Student: How does a binder grip a surface where charged lysines and glutamates lie among hydrophobic side chains? That is the problem posed by this site on YcfA, a putative RNA binding protein of the HicA-like mRNA interferase family from Methanomicrobiaceae. The binder is a nanobody, numbered sequentially along its chain.

The target sequence is MPGRKPVSGETVIKILSKEYGFTVSGRSGSHVRLSKETPAGKVGTVVPLHRELKTGTLRGVLKLAKIDPDDFAQYL

The starting nanobody is EVQLVESGGGTVQPGGSLRLSCEVSGTISNIYRMGWDRQAPGKQRELVATIDRGGITEYADSVKGRFAISRDKDKNTVYLEMNNLKPEDTAVYYCDVLAALGSPWSSIRSWGQGTQVTVSS

Tutor: It has to cover the greasy parts while giving polar groups partners to replace the water they lose. All structures and binding effects here come from computation, not measurement. Each step is compared with the parent sequence, meaning the best design so far.

Student: How would Glu58Tyr change engagement with the target?

Tutor: It is predicted to weaken it. Glu58, in CDR2, lies against the target's Thr38 and Pro39. With tyrosine the binder has no reliable placement, so the added bulk or lost charge may be responsible.

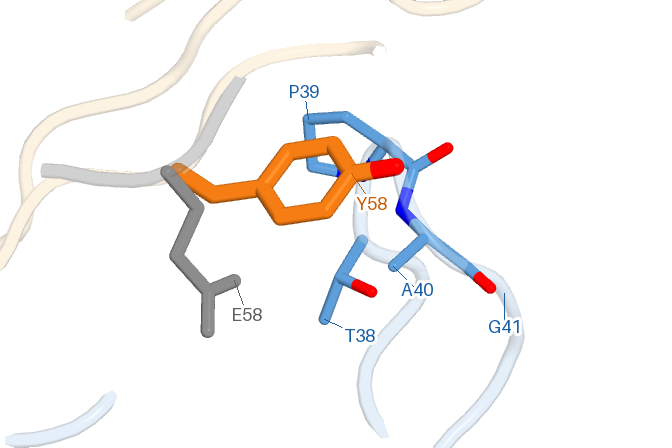
Glu58Tyr overlaid on the parent's pose near target Thr38 and Pro39, with the old side chain gray, the new one orange and target residues blue. Throughout, dashed lines are the polar contacts of just the one model drawn; a bond that most other predictions lack is treated as absent in the text.

Student: What happens to binding with Asp52Arg?

Tutor: Predicted binding gets weaker. Asp52, in CDR2, only grazes the target's Glu19. An opposite charge might seem attractive there, but the arginine variant finds no dependable pose, perhaps for lack of room.

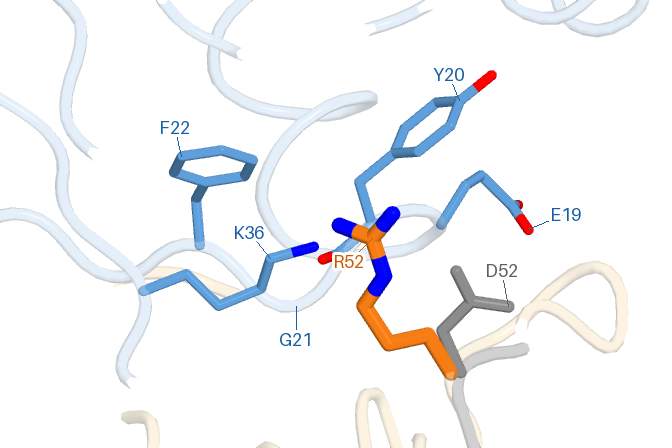
Asp52Arg overlaid on the parent's pose near target Glu19, Tyr20 and Lys36.

Student: Is Tyr32Arg a favourable change?

Tutor: No, it is predicted to be unfavourable. Tyr32, in CDR1, rests on Ser17 and Lys18 of a target helix. Arginine leaves the pose uncertain, plausibly because it trades a flat ring for a positive charge beside that lysine.

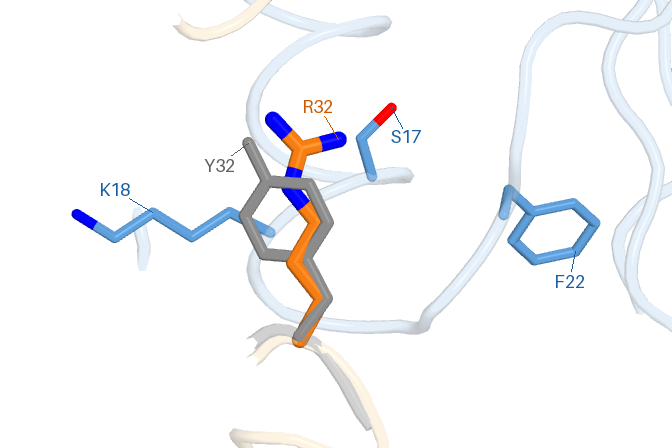
Tyr32Arg overlaid on the parent's pose near target Ser17 and Lys18.

Student: Is Asp52Thr/Pro104Phe likely to strengthen binding?

Tutor: Yes, the predicted gain is large, and this becomes the parent sequence. Thr52 hydrogen-bonds to the backbone of the target's Glu19 and contacts its Tyr20. In CDR3, Pro104 reached only target Ile13, whereas phenylalanine covers Glu10, Ile13 and Lys14 along the helix. The binder's Ile56 also gains target Tyr20, while its Trp105 loses target Val24. This step alone cannot divide the credit.

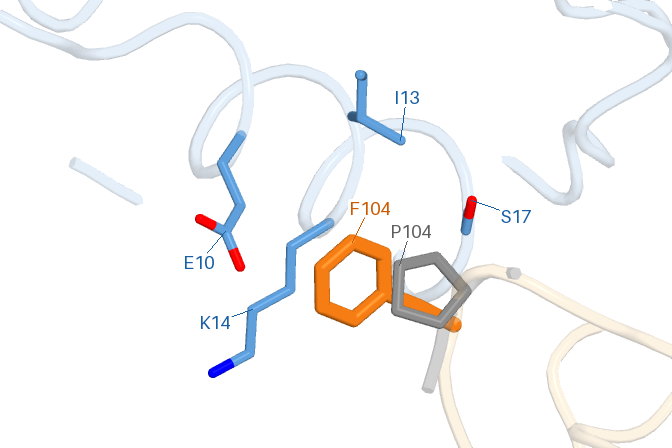
Pro104Phe beside target Glu10, Ile13 and Lys14.

Student: Would you expect Tyr32Trp to destabilise the complex?

Tutor: No, the complex is predicted to be more stable, and we carry the change forward. Tryptophan meets the same target residues, Ser17 and Lys18. Its broader ring may cover them more fully.

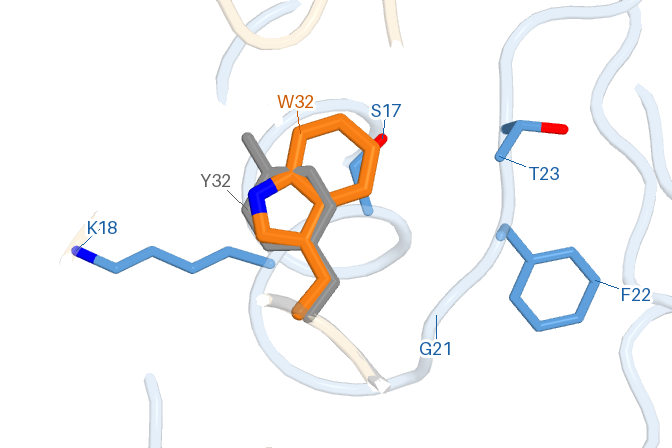
Tyr32Trp beside target Ser17 and Lys18.

Student: How would Phe104Pro affect engagement?

Tutor: It greatly weakens predicted engagement. Proline keeps only the target's Lys14, giving up Glu10 and Ile13. This isolates position 104 and suggests that covering the helix matters a good deal.

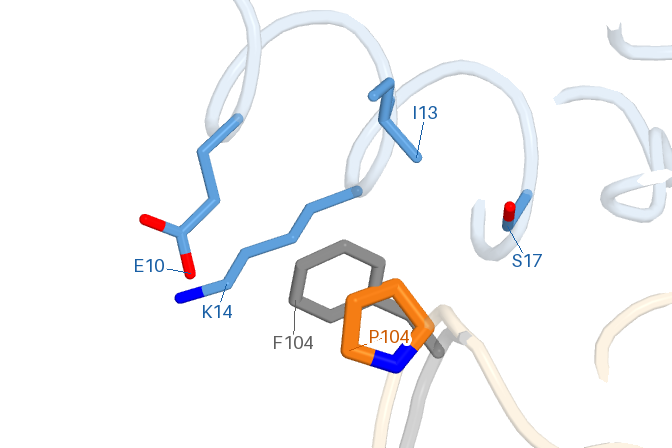
Phe104Pro beside target Glu10, Ile13 and Lys14.

Student: What happens if we go with Leu98Gln/Phe104His?

Tutor: Modelled binding gets weaker. At CDR3 position 98, leucine touches target Gly21 and Thr23, but glutamine keeps only Thr23. His104 retains phenylalanine's three partners, and the binder's Arg33 picks up target Gly21. Both replacements are more polar and may be costlier to bury, though neither is isolated.

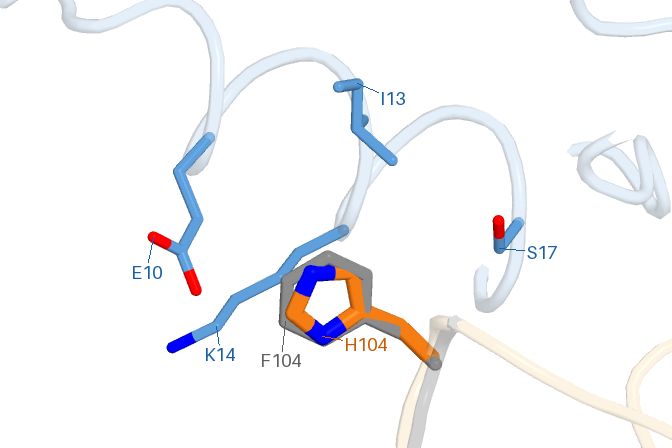
Phe104His beside target Glu10, Ile13 and Lys14.

Student: Could you say whether Gly54Ala is favourable?

Tutor: Yes, it is predicted to be, and it joins the parent sequence. Gly54, in CDR2, only brushed the target's Glu19 and Tyr75. Alanine nestles against both and against Tyr20, and forms a backbone-to-backbone hydrogen bond with Glu19. The binder's Arg53 also gains packing against that glutamate, and its Glu58 a hydrogen bond to target Thr38. The methyl group probably fills a small gap and steadies the loop.

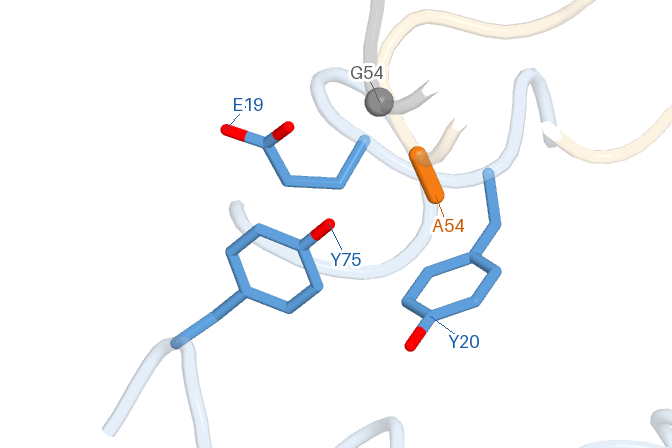
Gly54Ala beside target Glu19, Tyr20 and Tyr75.

Student: Is Arg33Ala/Ile108Val likely to strengthen binding?

Tutor: No, it is predicted to weaken it sharply. Arg33, in CDR1, hydrogen-bonds to the backbone of target Glu37, while Ile108, in CDR3, has no lasting target contact. The variant cannot be placed with confidence. Alanine cannot make that side-chain bond, so I suspect it, but the changes come together.

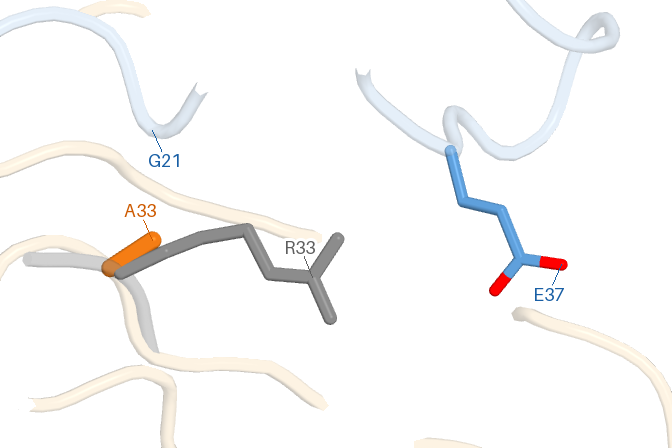
Arg33Ala overlaid on the parent's pose near target Gly21 and Glu37.

Student: Would you expect Ala100Ser to destabilise the complex?

Tutor: Yes, the prediction is a less stable complex. Neither residue at this CDR3 position steadily touches the target, yet the binder's Trp105 loses a contact it has in the parent, with target Ile13. A shift in the loop could explain that.

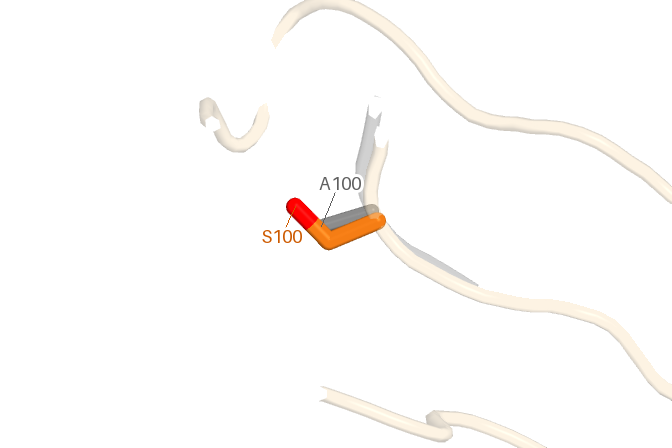
Ala100Ser, with no target residue close enough to draw.

Student: How would Arg33Ile/Phe104Ile change engagement?

Tutor: Predicted engagement falls steeply, and no trustworthy pose emerges. Isoleucine cannot supply arginine's hydrogen bond to target Glu37, and it offers the target helix less surface than phenylalanine. Either could be at fault.

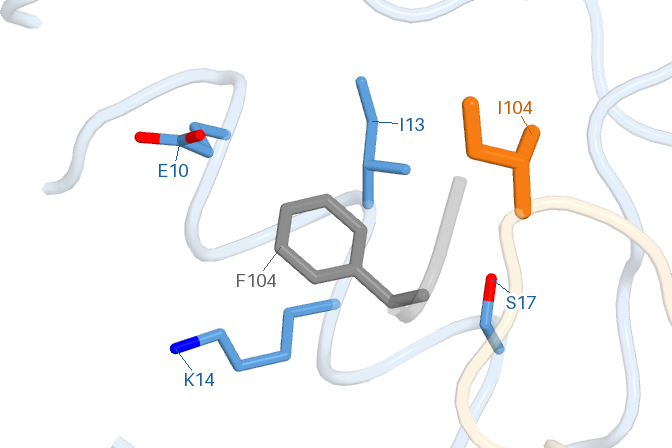
Phe104Ile overlaid on the parent's pose near target Glu10, Ile13 and Lys14.

Student: What happens to binding with Arg33Gln/Phe104Leu?

Tutor: It gets much weaker in the model. Leu104 still covers target Glu10, Ile13 and Lys14, but Gln33 merely skims the target around Glu37, without the backbone bond. The binder's Glu58 loses the salt bridge it makes in the parent with target Lys36, although its Arg53 gains a hydrogen bond to the backbone of target Lys18. Suspicion again falls on losing Arg33, without clearing the leucine.

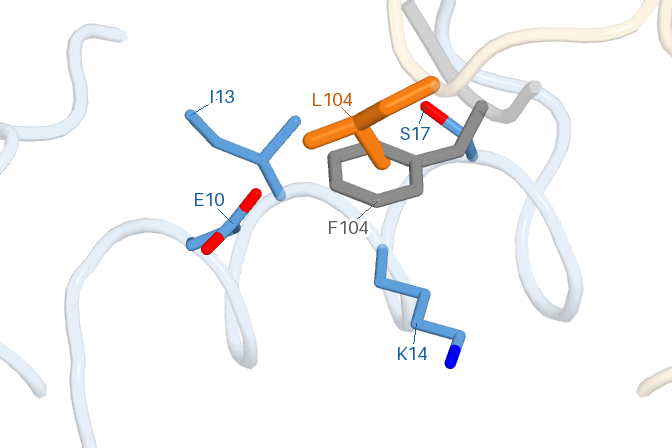
Phe104Leu beside target Glu10, Ile13 and Lys14.

Student: Is Glu58Asp/Tyr59Ile a favourable change?

Tutor: It is predicted to be about neutral, so the parent stays. Asp58 keeps the salt bridge to target Lys36 and the packing against Thr38 and Pro39, though not the hydrogen bond to Thr38. Either residue at neighbouring position 59 hardly reaches that proline. A shorter acid seems adequate here.

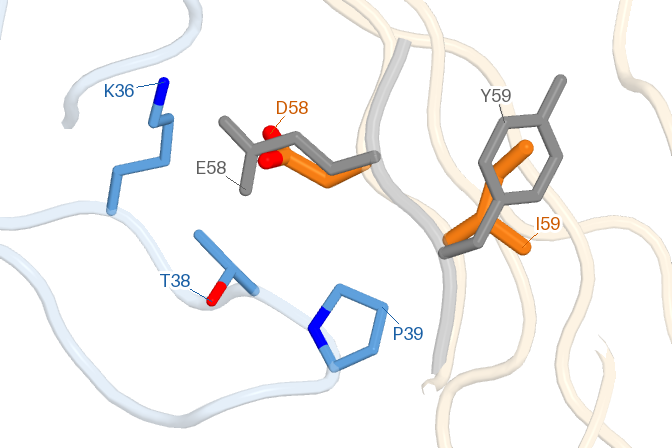
Glu58Asp/Tyr59Ile beside target Lys36, Thr38 and Pro39.

Student: Is Ile56Trp likely to strengthen binding?

Tutor: No, a large loss is predicted. Ile56, in CDR2, sits against the target's Tyr20, whereas tryptophan contacts its Asp71 instead. The bridge from binder Glu58 to target Lys36 also goes. The ring is probably too large for isoleucine's place.

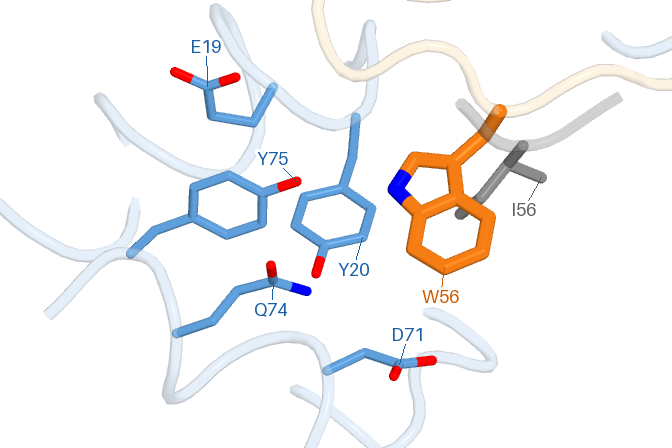
Ile56Trp near target Tyr20, Asp71 and Tyr75.

Student: Would you expect Thr52Tyr/Tyr59Lys to destabilise the complex?

Tutor: Yes, severely, by prediction. Tyr52 touches target Tyr20, Gly21 and Lys36, but threonine's bond to the Glu19 backbone disappears, as does the bond from binder Arg33 to target Glu37. Lys59, like the tyrosine it replaces, only grazes target Pro39. Crowding at 52 would fit the earlier arginine result, though this pair cannot prove it.

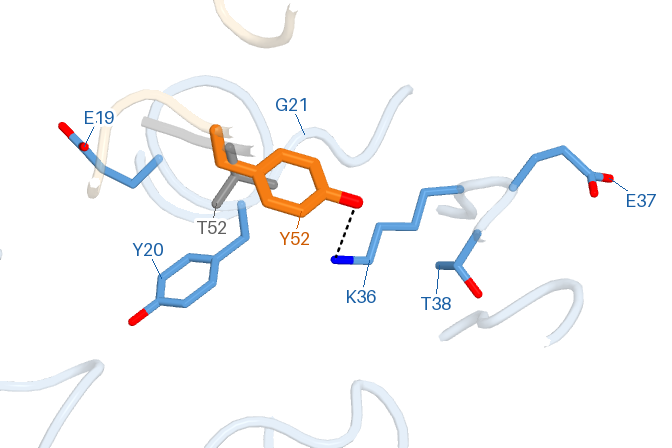
Thr52Tyr near target Glu19, Tyr20, Gly21 and Lys36.

Student: How would Ala99Arg change engagement?

Tutor: Predicted engagement is essentially unchanged, and the change is not kept. Neither side chain at this CDR3 position makes steady contact with the target, so the charge presumably stays in water.

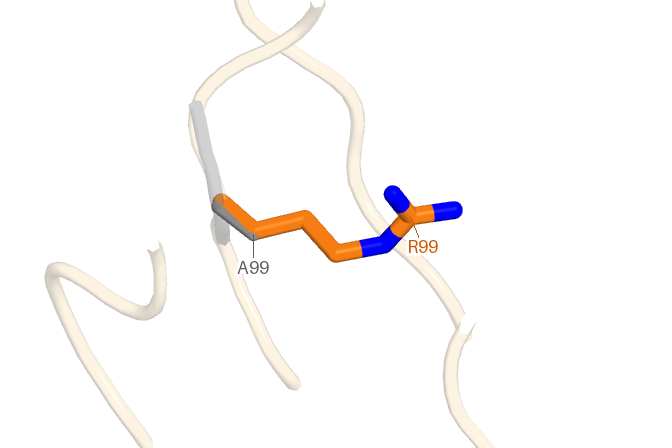
Ala99Arg, with no target residue close enough to draw.

Student: What happens to binding with Ile28Val?

Tutor: Very little, in the prediction, so we keep the parent. This CDR1 position has no stable target contact before or after losing one carbon.

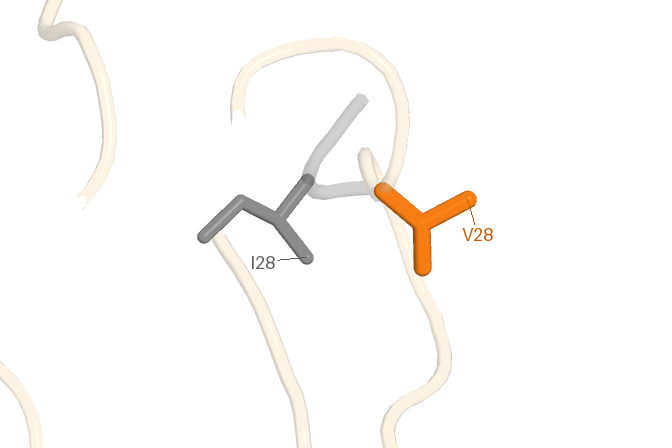
Ile28Val, with the old binder overlaid on the new pose and no target residue close enough to draw.

Student: Could you say whether Ala99Arg/Phe104Pro is favourable?

Tutor: No, it is predicted to be unfavourable. Arg99 again finds no steady partner, and Pro104 keeps target Lys14 while losing Glu10 and Ile13. Proline is the likely cause, given each change alone. The contacts do not explain why the loss is milder than with proline by itself.

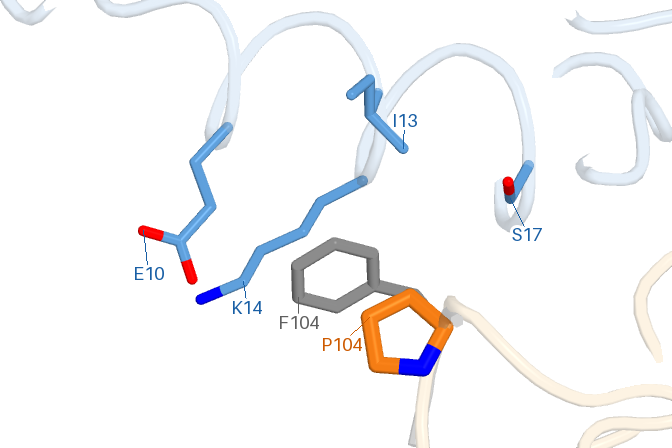
Phe104Pro beside target Glu10, Ile13 and Lys14.

Student: Which design comes out best overall?

Tutor: The one carrying Tyr32Trp/Asp52Thr/Gly54Ala/Pro104Phe. It is predicted to bind far better than the start, with a confidently modelled interface.

Its sequence is EVQLVESGGGTVQPGGSLRLSCEVSGTISNIWRMGWDRQAPGKQRELVATITRAGITEYADSVKGRFAISRDKDKNTVYLEMNNLKPEDTAVYYCDVLAALGSFWSSIRSWGQGTQVTVSS

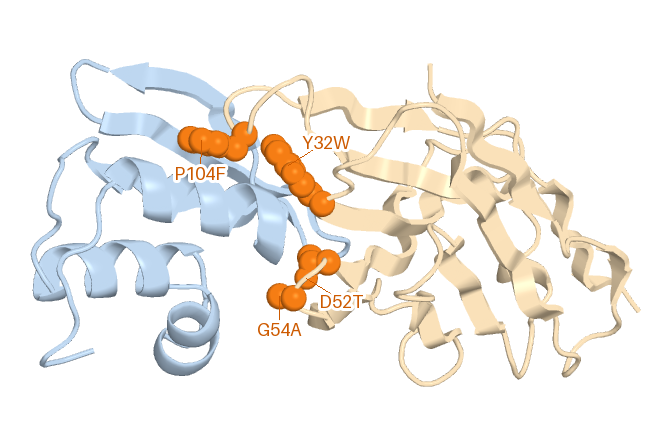
The final complex, with the target pale blue, the binder pale orange and side chains that differ from the start as orange spheres.

Student: So what does this target want from a binder?

Tutor: The predictions favour broad rings against its helix: Phe104 over Glu10, Ile13 and Lys14, and Trp32 over Ser17 and Lys18. Around target Glu19 and Tyr20, they favour compact side chains, namely the binder's Thr52, Ala54 and Ile56, with hydrogen bonds to the target backbone. Along the target's Lys36 to Thr38 strand, they favour an acid at binder position 58 and, judging from paired changes, Arg33.

The binder's Leu98 adds packing on target Gly21 and Thr23. Its Trp105 and framework Leu47 supply further packing, and its Arg53 and Arg109 form salt bridges with target Glu19 and Glu37, though these four are never varied.

The predictions argue against bulk at binder positions 52, 56 and 58, arginine at 32, proline at 104 and serine at 100, which costs predicted binding even without steady target contact.